# Design review: a minibinder against a DUF3515 family protein

The starting design was a helical minibinder of 91 residues, modelled against a DUF3515 family protein from Micrococcales. Its N-terminal loop ran along a target strand, helix 1 lay across neighbouring strands, helix 3 met a proline-containing loop, and helix 4 reached a largely hydrophobic patch. All structures and effects on binding here were computed, not measured.

Target sequence: MSLAACGGSPSRVKVTTAKYAGLPACARAAAHWPSTVSNQTSRKTSVKSPTVKAWGDPPIIARCGVTAPGPNPNCITVNGVDWVVNPLSDGNEMVTFGRSPAIEVLAPKKYSAELLPAFTAAAKAIPQGPHHCT

Starting design, the first template: MENLDLGNNKILIGLAIGQINALAESAGKNFKKILKEFEKLFKKEFKEVEKIDPKKAKRKKKQFKRIKKRLKANKPYYEKLELKTWEERYQ

Folding the sequences together gives this model.
Amino acid sequence: MSLAACGGSPSRVKVTTAKYAGLPACARAAAHWPSTVSNQTSRKTSVKSPTVKAWGDPPIIARCGVTAPGPNPNCITVNGVDWVVNPLSDGNEMVTFGRSPAIEVLAPKKYSAELLPAFTAAAKAIPQGPHHCT
Amino acid sequence: MENLDLGNNKILIGLAIGQINALAESAGKNFKKILKEFEKLFKKEFKEVEKIDPKKAKRKKKQFKRIKKRLKANKPYYEKLELKTWEERYQ
């Protein structure tokens, strides 16, 4: 008995490109997007820019080119990369601090925050400025 | 060098973000209650970290004092925090 659910095409993740996605730094960062995140494979989005990538369901979404955040008490350091963590009611927004442009990672709550090491290489493609988590 | 680099330690990263989330879920509450909840969560986290990596536990204790000072300096932020949904962030 076959349950041949060749069924629905996965829905494209609805996203937009970030304001500064066109900067050369984002092309370098995007070259280092991980192929998998938290054992989730990549999936299609509503945009064709390499500066946006998504994984899994519910999706983890990375975008290069957001405005760098200002100082924030919720700042952590992972492998020399500083991240501001902005909690959401059903997930987290994590944005690199002290590098311009910034990388934004949006993740549903079920993917524990351990996913940040996967983005270290992409973040390091963007130079560190003078400001750090303290 | 005041901020602890968590490296690839998935347990420490998860605990740090978990504390941030728990404080945010206390949003809108009296700051004394927020600080009391932070101290409670730290004690639980410290016990788990100490079992896994006692050297990092000692550094975590120093970081606790620094974070507590930072929470006090940012009292209005935590008292006024309203969480958005994941989807509202994109709208």

## 1. Candidate Asn3Thr/Gly7Glu/Trp86Tyr

Asn3Thr/Gly7Glu/Trp86Tyr on the target: probable impairment. In the template, Asn3 hydrogen-bonded to target Thr77, Gly7 skimmed the same strand, and Trp86 covered target Pro59, Ile61, Leu106 and Ala107. The candidate had no reliable pose, leaving the responsible swap unknown.

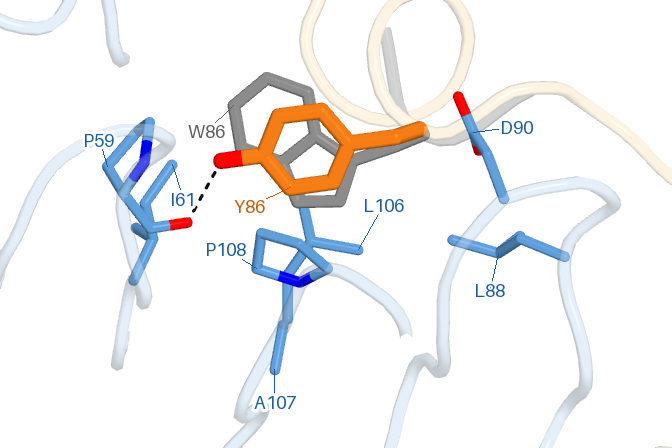
Trp86Tyr near target Pro59, Ile61 and Leu106, with the old side chain gray, the new one orange and target residues blue. Dashes in these pictures mark polar contacts in a single prediction; some don't hold up in repeat predictions, and the text doesn't count them.

## 2. Candidate Ile17Gln/Arg70Met/Lys84Arg

Introduced into this binder, Ile17Gln/Arg70Met/Lys84Arg was a large predicted setback, with no dependable placement. Ile17 had rested against target Ile76 and Val85, a greasy surface that may suit glutamine poorly. Arg70 had hydrogen-bonded to the backbone of target Thr134, while Lys84 had paired with target Ser89 through backbone alone.

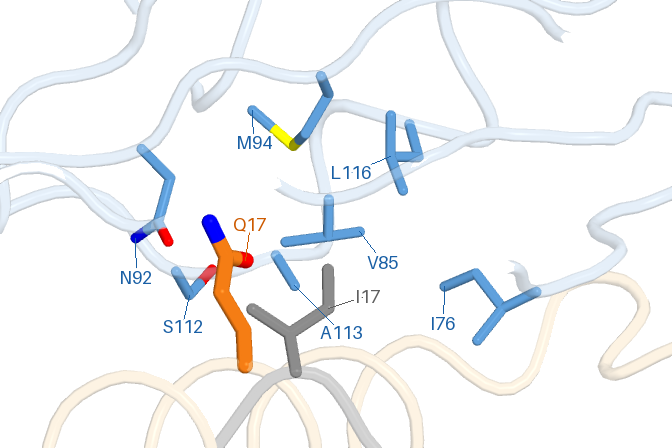
Ile17Gln beside target Ile76 and Val85.

## 3. Candidate Ala24Met/Glu25Met/Tyr90Asn

The Ala24Met/Glu25Met/Tyr90Asn variant's predicted binding was weaker than the template's. Met24 still met target Pro87, but Met25 traded a salt bridge with target Lys109 for packing on Ser89. Asn90 reached only target Leu106, where tyrosine had also covered Val15 and Ile61. Either loss could have contributed.

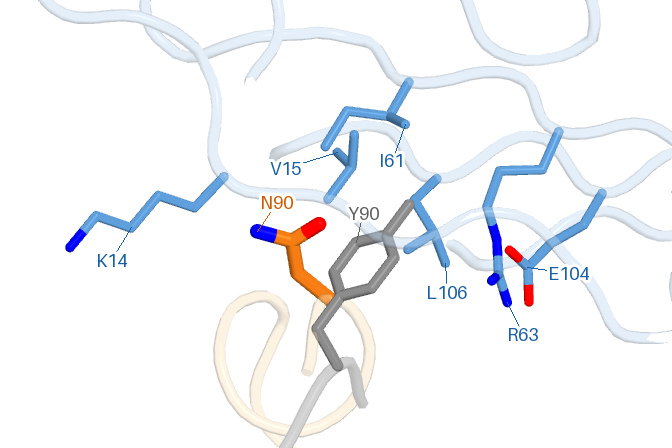
Tyr90Asn near target Val15, Ile61 and Leu106.

## 4. Candidate Asp5Glu/Gly7Asn/Arg70Tyr

Asp5Glu/Gly7Asn/Arg70Tyr on the target: probable severe impairment. Asp5 had hydrogen-bonded to the backbone of target Asn79 and Gly80, and Arg70 had lain against target Pro73. Larger side chains at binder positions 5 and 7 may have crowded the strand, though no trustworthy pose emerged to show it.

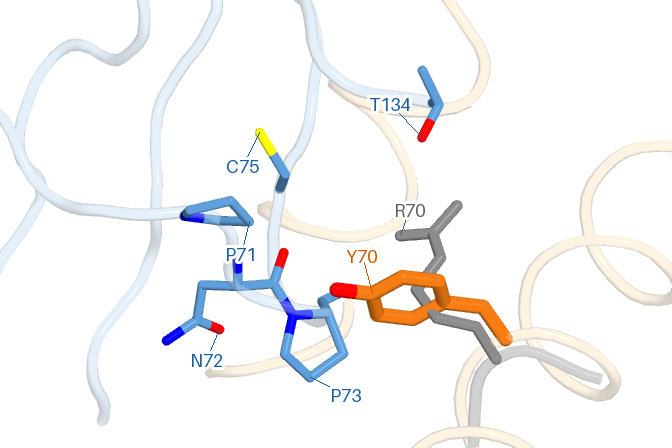
Arg70Tyr near target Pro73 and Thr134, with the variant laid onto the earlier design's pose.

## 5. Candidate Asp5Gln/Ile20Thr/Lys84His

Asp5Gln/Ile20Thr/Lys84His was a major setback for predicted binding, and its placement was uncertain. Ile20 had packed against target Asn74, Val85 and Pro87, where threonine would offer less nonpolar surface. The other swaps altered binder residues that had bonded to the target's backbone.

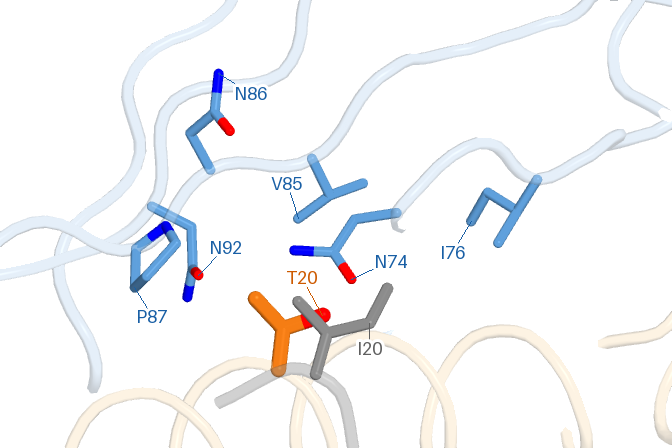
Ile20Thr among target Asn74, Val85 and Pro87.

## 6. Candidate Leu4Ile/Lys10Gln/Ile17His/Glu25Arg

With Leu4Ile/Lys10Gln/Ile17His/Glu25Arg, modelled binding was weaker than the template's, and no pose was convincing. Leu4 had only grazed the target, while Lys10 had leaned on target Glu114. Histidine made binder position 17 polar, and Arg25 put a positive charge where glutamate had paired with target Lys109; both were plausible liabilities.

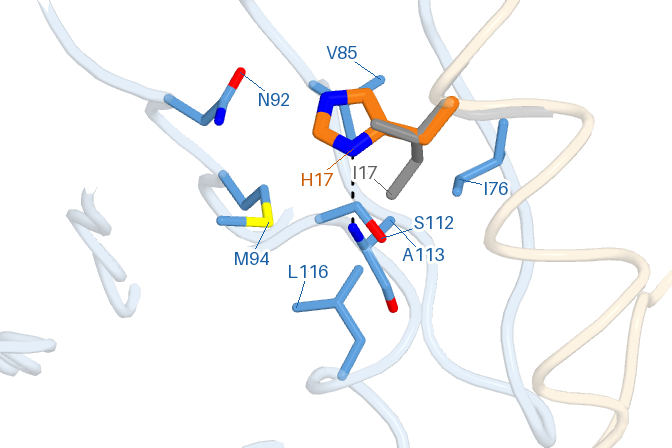
Ile17His beside target Ile76 and Val85.

## 7. Candidate Arg70Tyr/Leu83Ser/Thr85Tyr/Trp86Glu

Arg70Tyr/Leu83Ser/Thr85Tyr/Trp86Glu on the target: probable impairment. The binder shifted, and Tyr85 took over part of the tryptophan's patch at target Leu106 and Ala107. Ser83 exchanged leucine's packing for a hydrogen bond to target Asp90, while Tyr70 and Glu86 found no stable partner. The relocated ring apparently could not offset these losses.

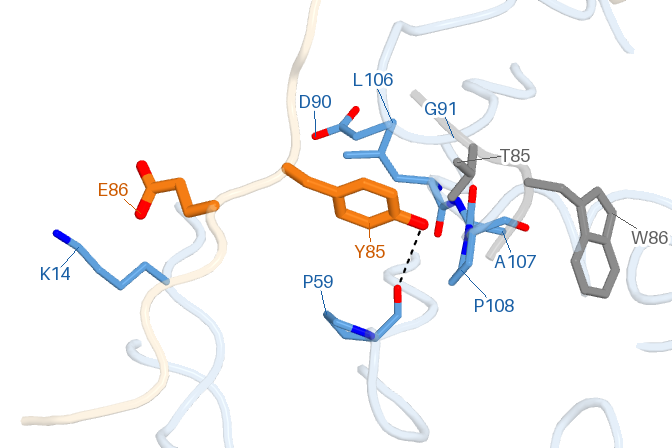
Thr85Tyr/Trp86Glu near target Pro59, Asp90 and Leu106, with the old binder laid onto the new pose.

## 8. Candidate Leu4His/Glu25Gln/Arg70Met/Asn74Trp

Leu4His/Glu25Gln/Arg70Met/Asn74Trp was a neutral change for predicted binding and was not kept. Gln25 replaced the salt bridge with hydrogen bonds to the backbone of target Leu88 and Ser89. Met70 moved onto target Asn74 and Ile76, Trp74 lay against target Asn72 and Pro73, and His4 stayed marginal. Gains and losses seemingly balanced.

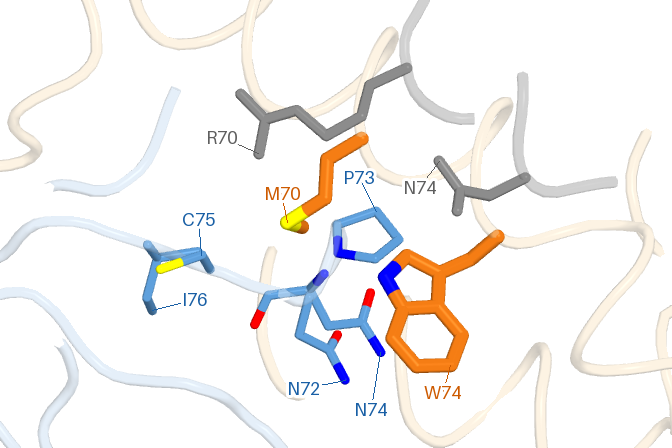
Arg70Met/Asn74Trp near target Pro73, Asn74 and Ile76, with the old binder laid onto the new pose.

## 9. Candidate Ile20Met/Arg70Phe/Trp86Tyr/Tyr90Gln

The Ile20Met/Arg70Phe/Trp86Tyr/Tyr90Gln variant's predicted binding was far stronger than the template's, and it became the new template. Phe70 packed against target Asn74 and Ile76, a good match for a nonpolar ring. Tyr86 stayed on target Ile61 and Leu106 while hydrogen-bonding to the backbone of Pro59. Met20 let go of target Pro87, and Gln90 made only glancing contact.

Binder Leu4 and Gly7 also gained backbone pairing with target Thr77 and Asn79, as Asp5 lost its hydrogen bonds. No single swap could be credited.

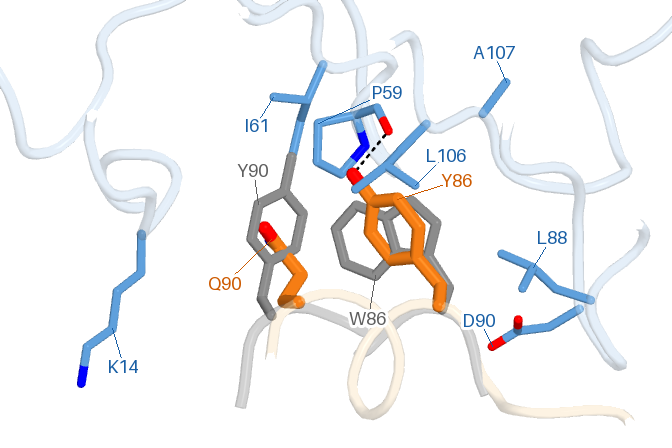
Trp86Tyr/Tyr90Gln near target Pro59, Ile61 and Leu106.

## 10. Candidate Lys10Glu/Asn74Phe/Tyr77Ala

Lys10Glu/Asn74Phe/Tyr77Ala on the target: probable severe impairment, without a credible pose. Glu10 risked repulsion from target Glu114. Phe74 could not repeat asparagine's side-chain hydrogen bond to the backbone of target Pro73, and Ala77 removed a ring that had covered target Pro73, Asn74 and Pro87.

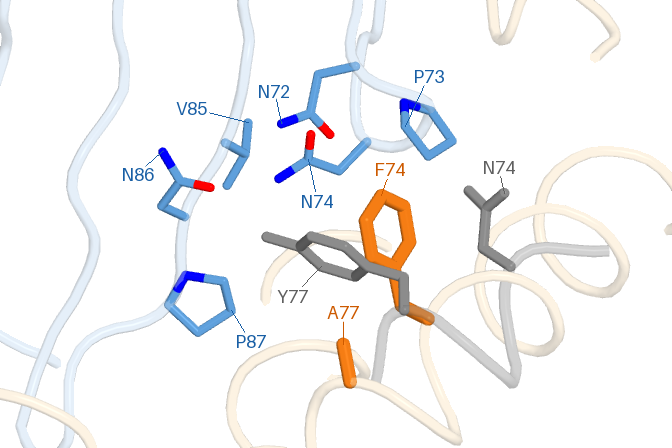
Tyr77Ala/Asn74Phe near target Pro73, Asn74 and Pro87.

## 11. Candidate Lys72Glu/Tyr86Trp/Gln90Tyr

Lys72Glu/Tyr86Trp/Gln90Tyr was computed to be neutral for binding, so the template stood. Binder position 72 stayed off the interface. Trp86 kept the packing but lost the bond to target Pro59, while Tyr90 hydrogen-bonded to target Glu104. Since these reversions together cost little, candidate 9's gain probably owed more to Met20, Phe70 or both.

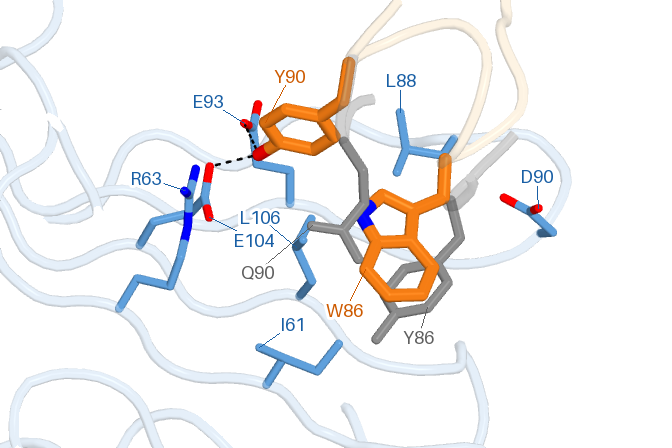
Tyr86Trp/Gln90Tyr near target Ile61, Glu104 and Leu106.

## 12. Candidate Asp5Val/Asn21Gln/Glu25Val/Tyr86Asn

For Asp5Val/Asn21Gln/Glu25Val/Tyr86Asn, expected binding fell far below the template's, and the pose was unresolved. The swaps removed the ring over target Leu106 and the charge facing target Lys109. They also lengthened the binder's hydrogen-bonding partner for target Asn92 and put a branched residue against target Thr77. Any might have mattered.

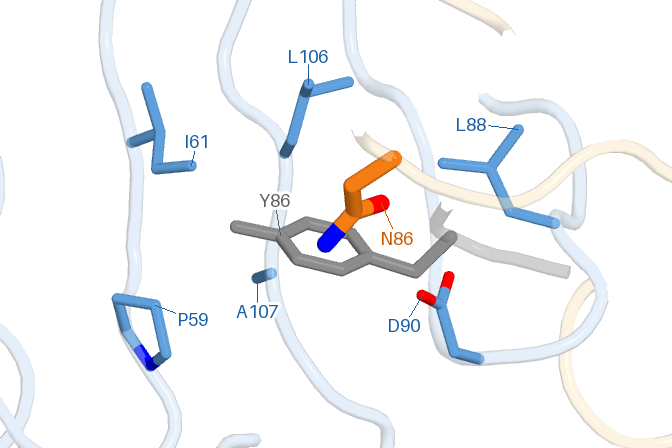
Tyr86Asn near target Pro59, Ile61 and Leu106.

## 13. Candidate Asn3Lys/Ile11Phe/Arg89Lys

Asn3Lys/Ile11Phe/Arg89Lys on the target: probable improvement, carried forward as the template. Lys3 gave up the hydrogen bond to target Thr77 but lay along Cys133 and Thr134. Lys89 kept the salt bridge with target Glu93, lost that with Glu104, and added packing on Leu106. Phe11 made no lasting contact. Lysine's long aliphatic stem may have helped at either site, though the contacts did not clearly explain the gain.

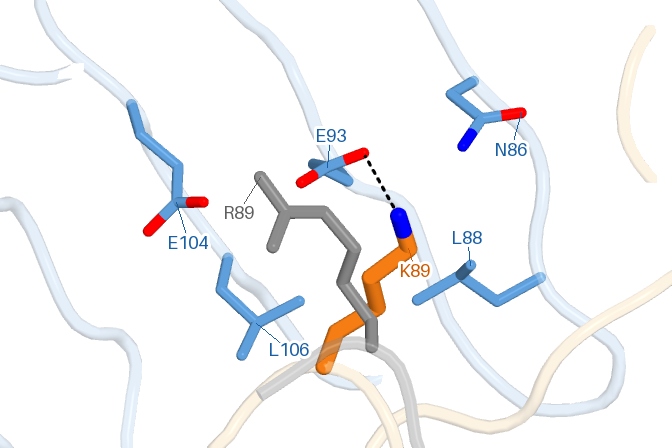
Arg89Lys near target Glu93, Glu104 and Leu106.

## 14. Candidate Lys3Glu/Asp5Tyr/Leu83Gln/Lys89Ile

Introduced into this binder, Lys3Glu/Asp5Tyr/Leu83Gln/Lys89Ile was a large predicted setback, lacking a reliable pose. Ile89 could not form the salt bridge with target Glu93, and Gln83 brought polarity to the contact with target Pro87 and Leu88. Charge reversal near target Thr134 and added bulk beside Thr77 may have compounded this.

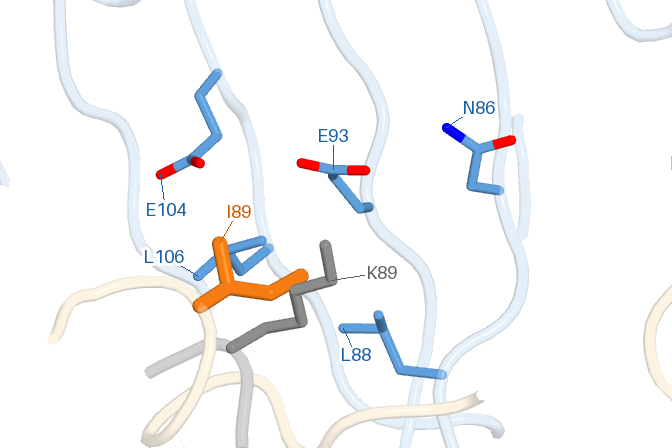
Lys89Ile near target Leu88, Glu93 and Leu106.

## 15. Candidate Met20Arg/Glu25Gly/Tyr86His

The Met20Arg/Glu25Gly/Tyr86His variant's modelled binding was much weaker than the template's, with its position undetermined. Arg20 brought charge to the contact with target Val85. Gly25 removed the partner of target Lys109 and may have loosened helix 1. His86 offered a smaller, more polar ring to target Leu106, Ala107 and Pro108.

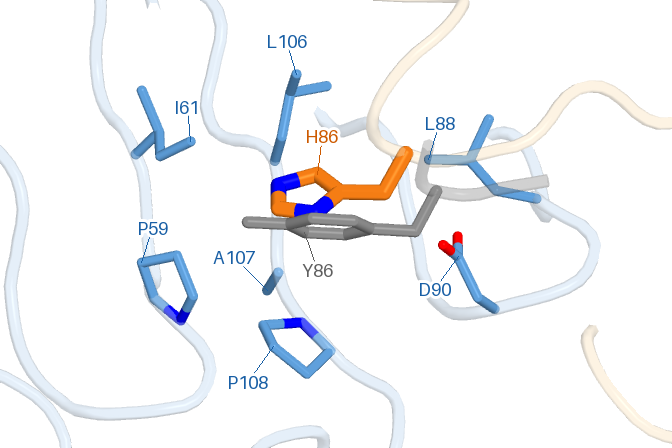
Tyr86His near target Pro59, Leu106 and Pro108.

## 16. Candidate Glu2Gln/Lys3Pro/Ile17Glu/Gln90Ser

Glu2Gln/Lys3Pro/Ile17Glu/Gln90Ser on the target: probable severe impairment, with no settled pose. Glu2 had been peripheral, but Pro3 would constrain the strand-pairing loop. Ile17, now against target Ser112, again gave way to a polar residue. Ser90 was perhaps too short to repeat glutamine's bond to the backbone of target Lys14.

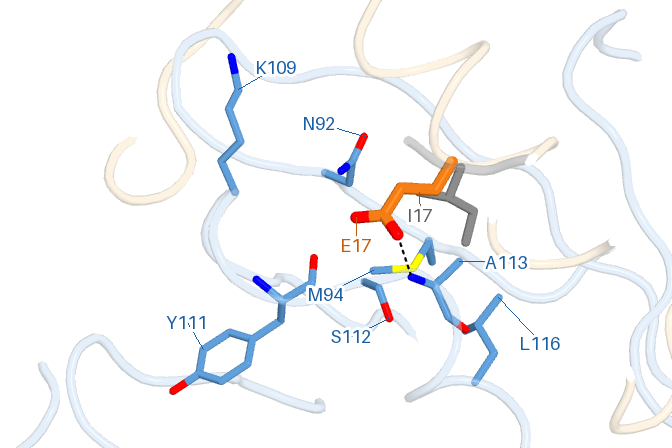
Ile17Glu near target Met94, Ser112 and Leu116.

## 17. Candidate Glu25Met/Phe70Tyr/Leu81Phe

Glu25Met/Phe70Tyr/Leu81Phe was a setback for predicted binding. Met25 lost the salt bridge with target Lys109, while Phe81 kept leucine's contact with target Pro87. Tyr70 left target Ile76 and hydrogen-bonded to the backbone of Pro73 and Cys75, and binder Asn74 lost its own bond there. The hydroxyl may have drawn the ring from a better seat.

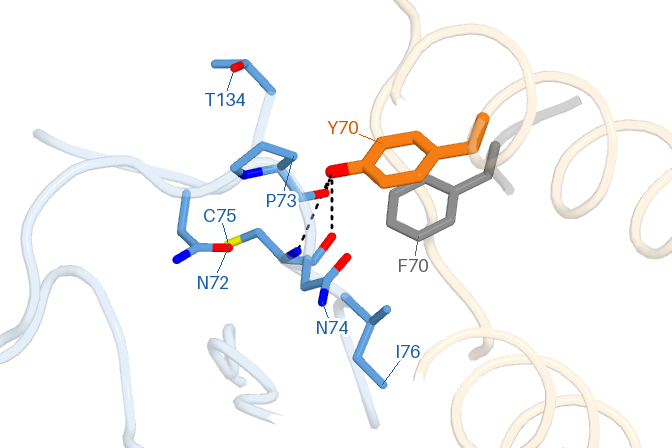
Phe70Tyr near target Pro73, Cys75 and Ile76.

## 18. Candidate Lys3Ile/Tyr77Leu/Leu83Phe/Gln90His

With Lys3Ile/Tyr77Leu/Leu83Phe/Gln90His, predicted binding was far weaker than the template's. Leu77 removed the ring against target Pro73 and Asn74, and Phe83 may have crowded target Pro87 through Ser89. The other swaps altered contacts with target Cys133 and Lys14. Without a dependable pose, the cause stayed open.

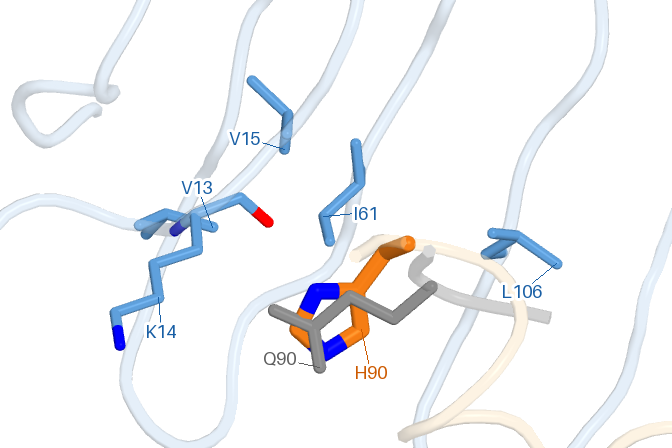
Gln90His near target Lys14, Val15 and Ile61.

## What this target wants from a binder

Candidate 13 was the best design, with a confidently modelled interface and far better predicted binding than the start. It carried Asn3Lys/Ile11Phe/Ile20Met/Arg70Phe/Trp86Tyr/Arg89Lys/Tyr90Gln.

Final sequence: MEKLDLGNNKFLIGLAIGQMNALAESAGKNFKKILKEFEKLFKKEFKEVEKIDPKKAKRKKKQFKRIKKFLKANKPYYEKLELKTYEEKQQ

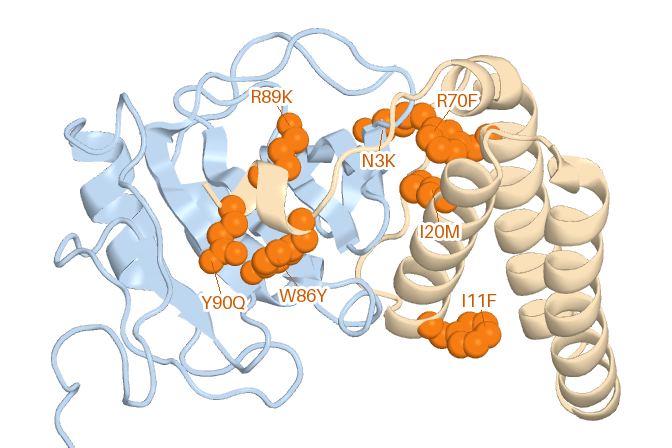
The final complex, with the target pale blue, the binder pale orange and side chains that differ from the start as orange spheres.

Because swaps came in groups, individual preferences remained inferences. The predictions favored backbone pairing between binder residues 4 to 7 and target Thr77 and Asn79, with Lys3, Asp5 and Gly7 retained. They favored nonpolar Ile13, Ile17 and Met20 along helix 1, Phe70 on target Ile76, Tyr77 on target Pro73, Leu83 on target Pro87, and tyrosine or tryptophan at binder position 86 over target Leu106.

Around this packing, the favored polar pairs were binder Asn21 with target Asn92, binder Glu25 with target Lys109, and binder Lys89 with target Glu93. Glutamine appeared tolerable at binder position 25, and glutamine or tyrosine at 90.

The predictions argued against polar residues at binder positions 17 and 20, tyrosine at 70, losing the ring at 77, smaller polar residues at 86, and replacing Asp5, Leu83 or Lys84.